Interviewer: What is the starting design, and how does it sit on its target, a DUF3263 domain-containing protein from Tessaracoccus sp. OH4464_COT-324?

Target: MVGNGANDWGQLSAHDAAVLDFEDSWDRTSSPKDQAIMERFGCSSAAYYQRLNLLLDDPAALSYKPVLVKRLLRLRSQRQVARGSELLR

Starting antibody Fv: VH: QVQLVQSGAEVKKPGASVKVSCKASGYTITDSSVHWVRQAPGQGLEWIGKIFPGNDETHFNQKFEDRATLTVDRSTSTVYMELSSLRSEDTAVYYCAKSLLAGLDYWGQGTTVTVSS VL: DIQMTQSPSSLSASVGDRVTITCRTSGNIRKHLAWYQQKPGKAPKLLIYNADDLKDAVPSRFSGSGSGTDYTLTISSLQPEDFATYYCQHVTKYSSTFGGGTKVEIK

The two are predicted to dock like this:
């Protein structure tokens, strides 16, 4: 039977796509990032980065924004090695 | 230097439960899912389920959903898999493994669970 | 839900041969597929993730390709240490499935 291919197995939600779009397009010369996060998503920076970190475990995020996701994974790995324990700030 | 070190071999009777531990080091356990995979003697790999230690979210192979439980102790960086109502068909080597996007990049050494009368 | 059909189930080859193993899926898995090598008594070892990304320290004779429902692992020149069983795996946020495995034996 041909499957009901409505899902591309592990497809990204609209909210998670918006988080990745925001992260990929954010420009430091605009407004302070935590302020822009509150305006766009209605959440704290800590909650935003917690969601972003969860997205780095999702293969669908890689399919959506491969360059961004690979860069963020490298930065996370570098921070863990250089600092020991890093907190979202 | 990522390592996943599993608890030792278990011998169980049918109907019992087994709890296998998987201690992670060399990375922050809340950054990646931990998967559990088993391999019966002479057979292939069978996915059991996974846990994301960052929020305790779990997902299971439907075959195991009623019998498997995954938990995490973040203070010891240890993930646990419990399988209940054991049968002889559950005799296998049980592995934990760390996710890397669409792959499992580091694996524990395996824990042999033997279910026999 | 995704069915994984790995072929062949076994093959015999000589050192130096080009070996090709295929994995076909029942639906589009968007390259969310990994390849593993397993030797007797050992845990599987990741070779390829994301269908075609080579894991660090894996020899360059291993390569992955494919998209949609058809995926291939290639060993360009088989070495003595490559005699093992190979598995494909589909991974999503919610689930995973392994292929049935391919045993590569010395001819």
């Amino acid at each position: 039977m041909v499957g009901n291919g409505a899902n591309d197995w592990g497809q990204l939600s609209a909210h998670d796509a918006a988080v990745l779009d925001f992260e990929d397009s954010w420009d430091r010369t605009s407004s302070p990032k935590d302020q822009a996060i509150m305006e766009r998503f209605g959440c704290s920076s800590a909650a935003y980065y917690q969601r972003l970190n969860l997205l780095l475990d999702d293969p669908a995020a890689l399919s959506y924004k491969p360059v961004l996701v690979k860069r963020l994974l490298r930065l996370r790995s570098q921070r863990q090695v250089a600092r020991g324990s890093e907190l979202l700030r | 230097q990522v390592q996943l070190v599993q608890s030792g071999a278990e011998v169980k009777k049918p109907g019992a439960s087994v709890k296998v531990s998987c201690k992670a080091s060399g990375y922050t356990i809340t950054d990646s899912s931990v998967h559990w995979v088993r391999q019966a003697p002479g057979q292939g790999l069978e996915w059991i389920g996974k846990i994301f230690p960052g929020n305790d979210e779990t997902h299971f192979n439907q075959k195991f959903e009623d019998r498997a439980t995954l938990t995490v102790d973040r203070s010891t960086s240890t993930v646990y898999m419990e399988l209940s109502s054991l049968r002889s068909e559950d005799t296998a080597v049980y592995y934990c493994a760390k996710s890397l996007l669409a792959g499992l990049d580091y694996w524990g050494q395996g824990t042999t669970v033997t279910v026999s009368s | 839900d995704i069915q994984m059909t790995q072929s062949p189930s076994s093959l015999s080859a000589s050192v130096g041969d080009r070996v090709t193993i295929t994995c076909r899926t029942s639906g589009n898995i968007r390259k969310h597929l990994a390849w593993y090598q397993q030797k007797p008594g050992k845990a599987p070892k990741l070779l390829i993730y994301n269908a075609d990304d080579l894991k660090d320290a894996v020899p360059s004779r291993f390569s992955g390709s494919g998209s949609g429902t058809d995926y291939t692992l290639t060993i360009s020149s088989l070495q003595p240490e490559d005699f093992a069983t190979y598995y494909c795996q589909h991974v999503t946020k919610y689930s995973s499935t392994f292929g049935g495995g391919t045993k590569v034996e010395i001819k």

Designer: Numbering runs sequentially along each chain, and residues without a heavy or light label are the target's. The site is mostly helical. Heavy S33 and heavy S99 hydrogen-bond to D57, heavy L101 rests against L62 and L73, and the light chain gathers around W9. Salt bridges join heavy D31 to R76 and light D53 to K70. All structures and binding effects here are computed, and only experiments could confirm them.

Interviewer: What does the first step, heavy D31N+S32G, do?

Designer: It is predicted to weaken binding. Heavy G32 bonds to N53 through its backbone, but the R76 salt bridge goes and the pose shifts. Heavy S33 and heavy S99 both release D57, which may be the greater cost.

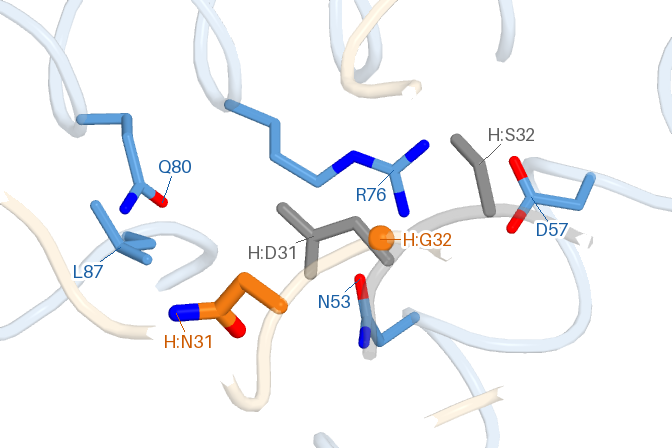
Heavy D31N+S32G near N53, D57 and R76, with old side chains gray, new ones orange and target residues blue. In every panel, a dashed line is a polar contact in that particular model; the discussion ignores those that don't recur across predictions.

Interviewer: And heavy T28A+G54F?

Designer: That is predicted to be very damaging. No reliable pose emerges, so contacts cannot explain it. Phenylalanine may be too bulky where glycine only grazes Q50.

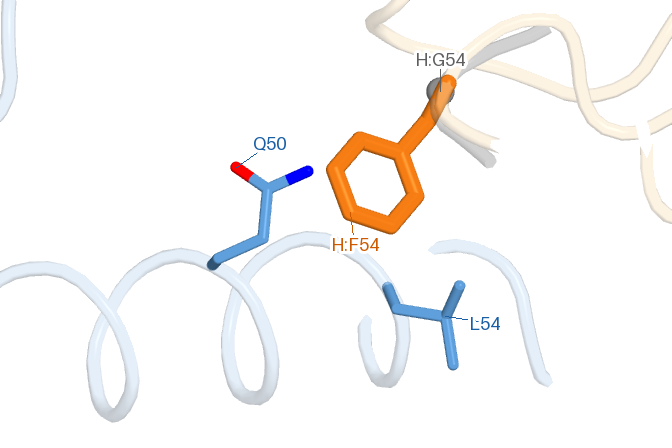
Heavy G54F overlaid on the earlier pose, beside Q50 and L54.

Interviewer: What about heavy L101E + light N50I?

Designer: Binding is predicted to weaken sharply. Both original residues touch L62, and the variant cannot be placed with confidence. Putting a charge against L62 and L73 is a plausible penalty.

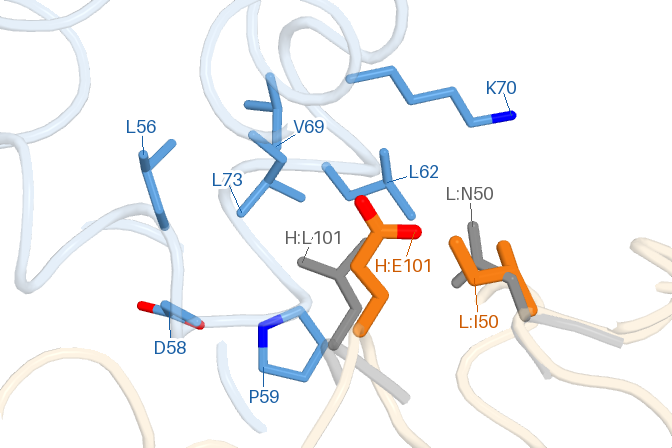
Heavy L101E + light N50I overlaid on the earlier pose, near L62, K70 and L73.

Interviewer: How does heavy T28V+S33N fare?

Designer: It is predicted to be damaging. Valine lacks the hydroxyl that bonds to Q80. Asparagine keeps the D57 hydrogen bonds, but heavy F52 loses its contact there. Either edit could be responsible.

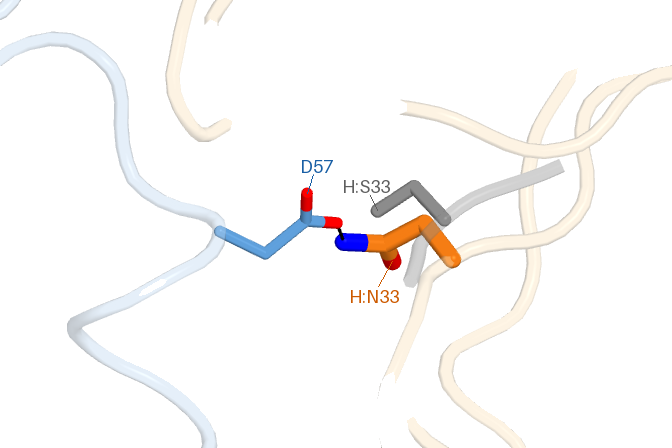
Heavy S33N beside D57.

Interviewer: And heavy D31E+S33R?

Designer: This pair is predicted to weaken binding greatly, and yields no dependable pose. Longer side chains may not fit where aspartate meets R76 and serine meets D57, despite their complementary charges.

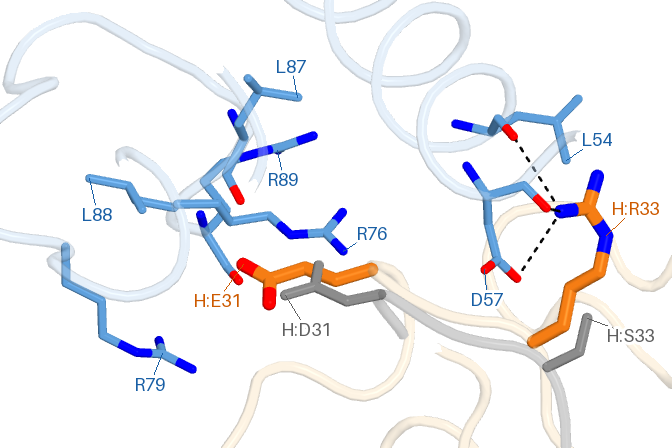
Heavy D31E+S33R with D57, R76 and R79.

Interviewer: What comes of heavy T28D + light K93R?

Designer: It is predicted to strengthen binding, and replaces the start as the working design. Light R93 stays against D58 and near the like-charged R51, while adding a D16 salt bridge and contact with L54. Heavy D28 gives up the Q80 hydrogen bond. Arginine's reach may help, though the edits are not separated.

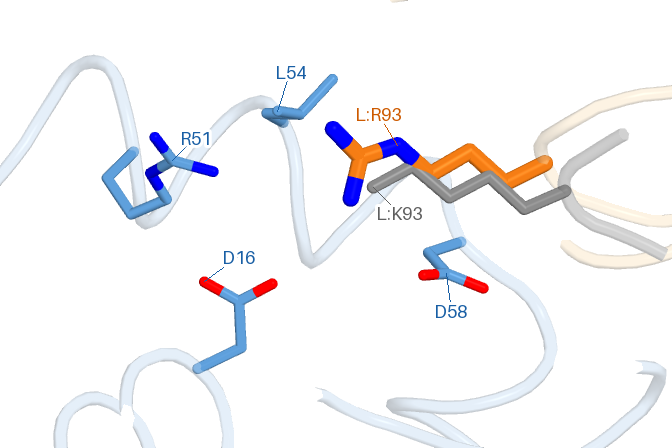
Light K93R among D16, R51, L54 and D58.

Interviewer: What about heavy A102V + light H32F?

Designer: The step is predicted to be severely damaging. Both positions still touch P59, but phenylalanine cannot make histidine's hydrogen bonds to S63 and the P59 backbone. Heavy-chain contacts with Q80 and D57 also slip. Extra bulk around P59 may disturb the fit.

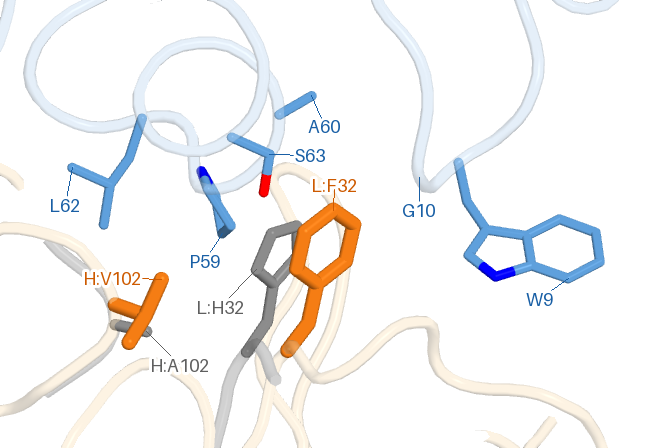
Light H32F + heavy A102V around P59, L62 and S63.

Interviewer: And heavy L101F + light D53N?

Designer: Together they are predicted to weaken binding. The ring adds V69 to leucine's contacts, while the K70 salt bridge becomes a hydrogen bond. The added packing may not repay the lost charge pairing, or the ring itself may fit poorly.

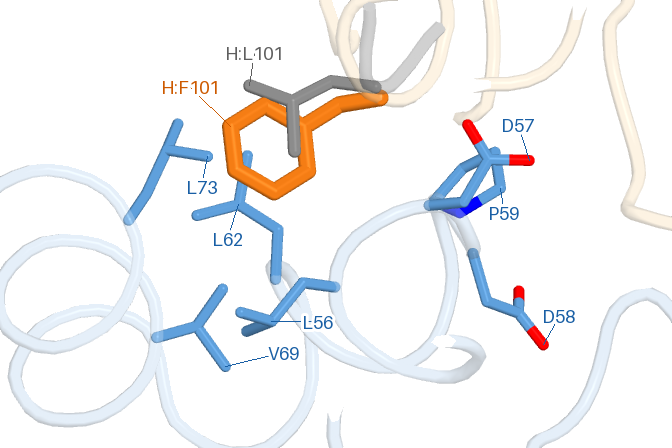
Heavy L101F near L62, V69 and L73.

Interviewer: How about heavy L101Y + light R93L?

Designer: Predicted binding falls steeply. Tyrosine keeps L73 but loses L62, and light L93 cannot form the D16 salt bridge. The pose shifts, costing heavy S33 a hydrogen bond to D57. New salt bridges to R51 and R83 apparently do not compensate.

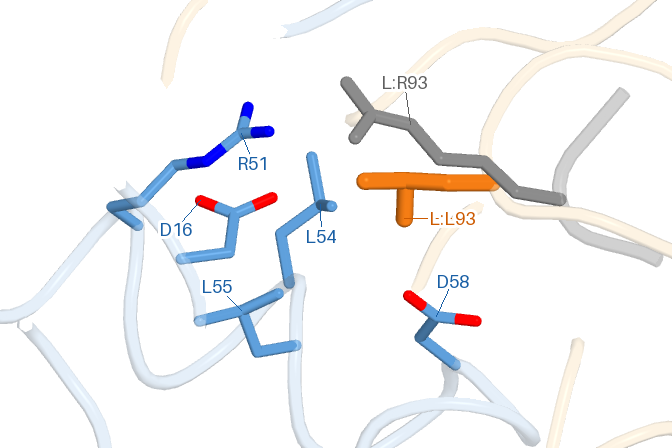
Light R93L with D16, L54 and D58.

Interviewer: What does heavy D31L + light N50Y do?

Designer: It is predicted to be advantageous and becomes the working design. Leucine trades polar bonds for packing against N53, R76, E86 and L87, while the larger tyrosine extends from L62 to P66. As the pose shifts, light R93 leaves R51 and bonds to the Q11 backbone. Broader packing and less repulsion could both contribute.

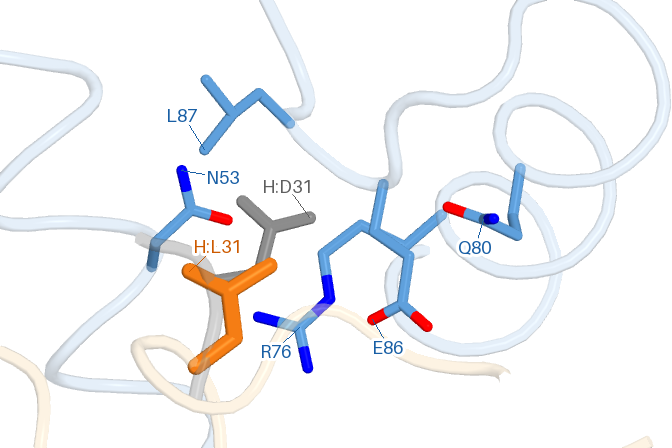
Heavy D31L among N53, R76, E86 and L87.

Interviewer: And light I29M+H32I?

Designer: These edits are predicted to strengthen binding, so both carry forward. Isoleucine gives up P59, including the backbone hydrogen bond, but keeps W9 and S63 and gains L62. A branched nonpolar side chain may suit that patch. Heavy A102 now meets P59, and light Y50 reaches K70. Light M29, like its predecessor, only brushes W9, leaving its role unclear.

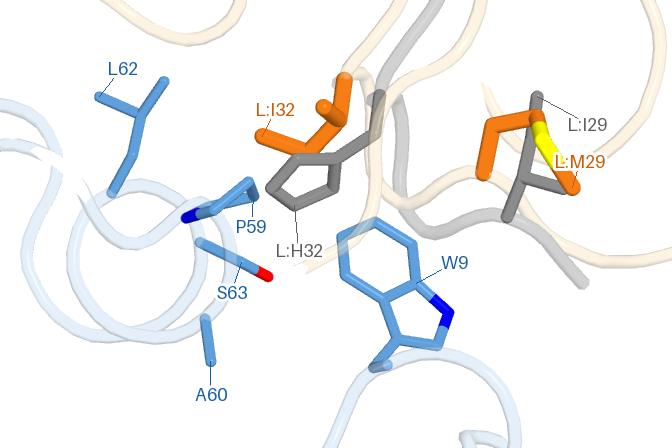
Light I29M+H32I near W9, P59, L62 and S63.

Interviewer: What happens with light R30Y+R93M?

Designer: That is predicted to be damaging. Tyrosine holds W9 but drops S63. Methionine still touches D58, without the salt bridge arginine now makes there, the Q11 hydrogen bond or the G10 contact. This loop seems to favor a charged hydrogen-bond donor.

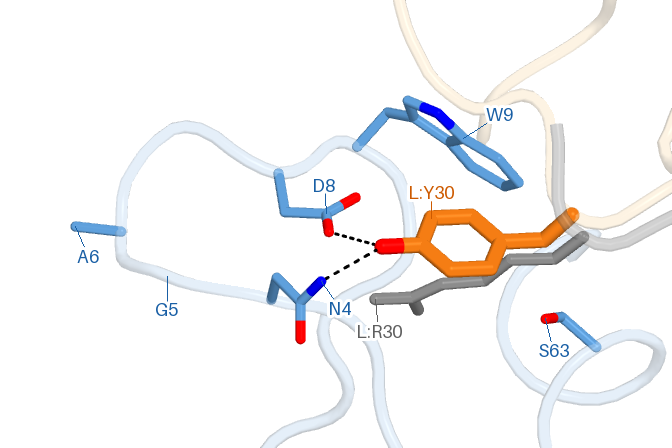
Light R30Y beside D8, W9 and S63.

Interviewer: And heavy S32H + light R30K?

Designer: The pair is predicted to be tolerated without clear gain, so the working design stands. Histidine bonds to R76, which serine scarcely reaches, while lysine keeps S63 and loses W9. These changes may cancel.

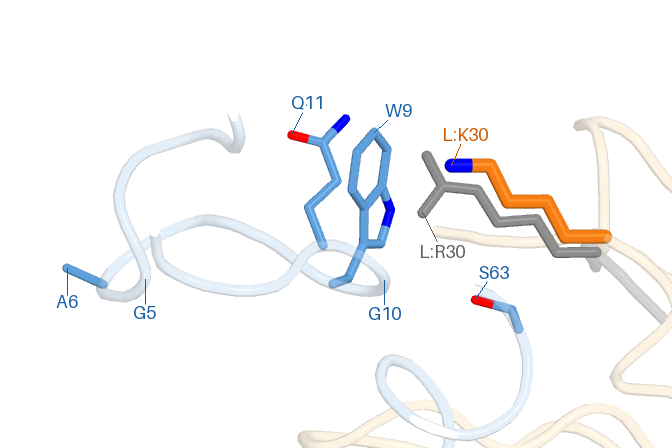
Light R30K near W9 and S63.

Interviewer: How does heavy F52W+L101W fare?

Designer: Binding is predicted to weaken. Heavy W52 adds N53 to its L54 and D57 contacts, and heavy W101 exchanges L62 for R74. Tryptophan may be too large for the space leucine fills, although either edit could carry the cost.

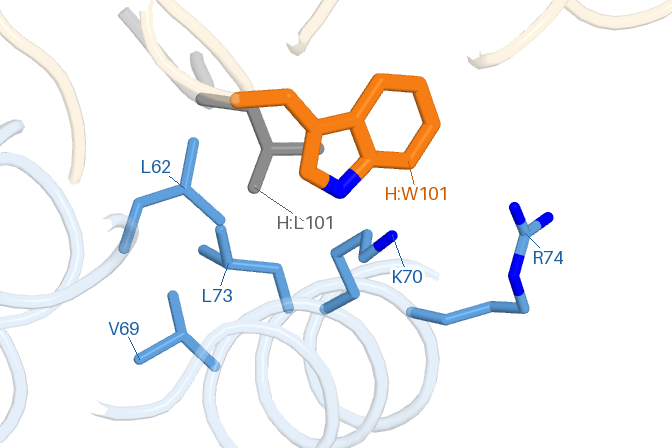
Heavy L101W among L62, K70, L73 and R74.

Interviewer: What about light D56N+Y94S?

Designer: Predicted binding is essentially unchanged, and neither edit is kept. Light D56 is peripheral to begin with. Serine loses tyrosine's G10 contact, and some W9 packing disappears nearby. The contacts do not explain why this costs so little.

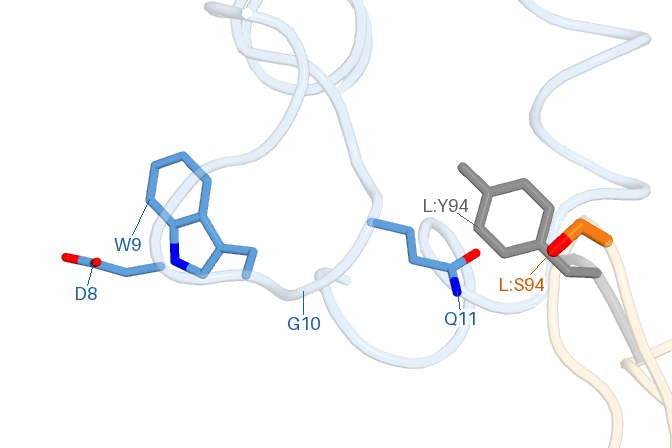
Light Y94S beside W9, G10 and Q11.

Interviewer: And heavy L31D + light R30N?

Designer: It is predicted to be tolerated, about level with the working design, which stays. Aspartate restores the R76 salt bridge and the hydrogen bonds to N53 and Q80. Asparagine loses W9 but bonds to S63 through its own backbone. Heavy position 31 appears to accept either polar bonding or nonpolar packing.

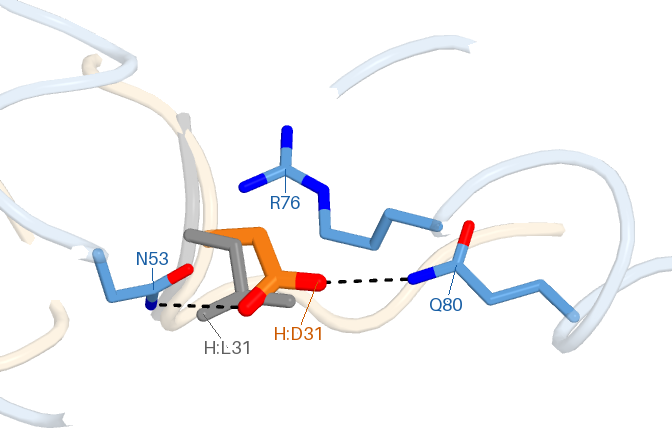
Heavy L31D with N53, R76 and Q80.

Interviewer: Which design comes out best overall?

Designer: The one carrying heavy T28D+D31L and light I29M+H32I+N50Y+K93R. It is predicted to bind far better than the start, with a confidently modelled interface.

Final design: VH: QVQLVQSGAEVKKPGASVKVSCKASGYDITLSSVHWVRQAPGQGLEWIGKIFPGNDETHFNQKFEDRATLTVDRSTSTVYMELSSLRSEDTAVYYCAKSLLAGLDYWGQGTTVTVSS VL: DIQMTQSPSSLSASVGDRVTITCRTSGNMRKILAWYQQKPGKAPKLLIYYADDLKDAVPSRFSGSGSGTDYTLTISSLQPEDFATYYCQHVTRYSSTFGGGTKVEIK

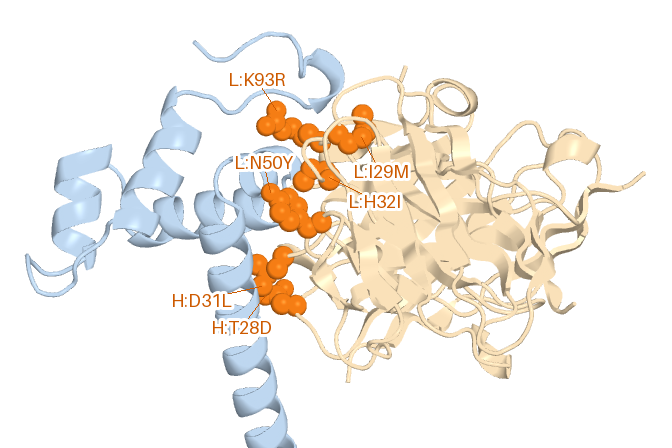
The final complex, with the target pale blue, the binder pale orange and side chains that differ from the start as orange spheres.

Interviewer: So what does this target want from a binder?

Designer: The predictions favor small hydrogen-bonding side chains at heavy 33 and heavy 99 facing D57, with heavy F52 alongside. Around L62, they favor close packing from leucine at heavy 101, isoleucine at light 32 and tyrosine at light 50. Complementary charges flank that patch, with light D53 on K70 and light R93 on D58. Light R30, light H90 and light T92 help cover W9, while heavy 31 can take leucine or aspartate.

They disfavor charged or aromatic replacements at heavy 101, larger residues at heavy 33 or heavy 54, extra bulk against P59, and removing the charge at light 53 or light 93. Because every step pairs its edits, each single-position preference remains an inference.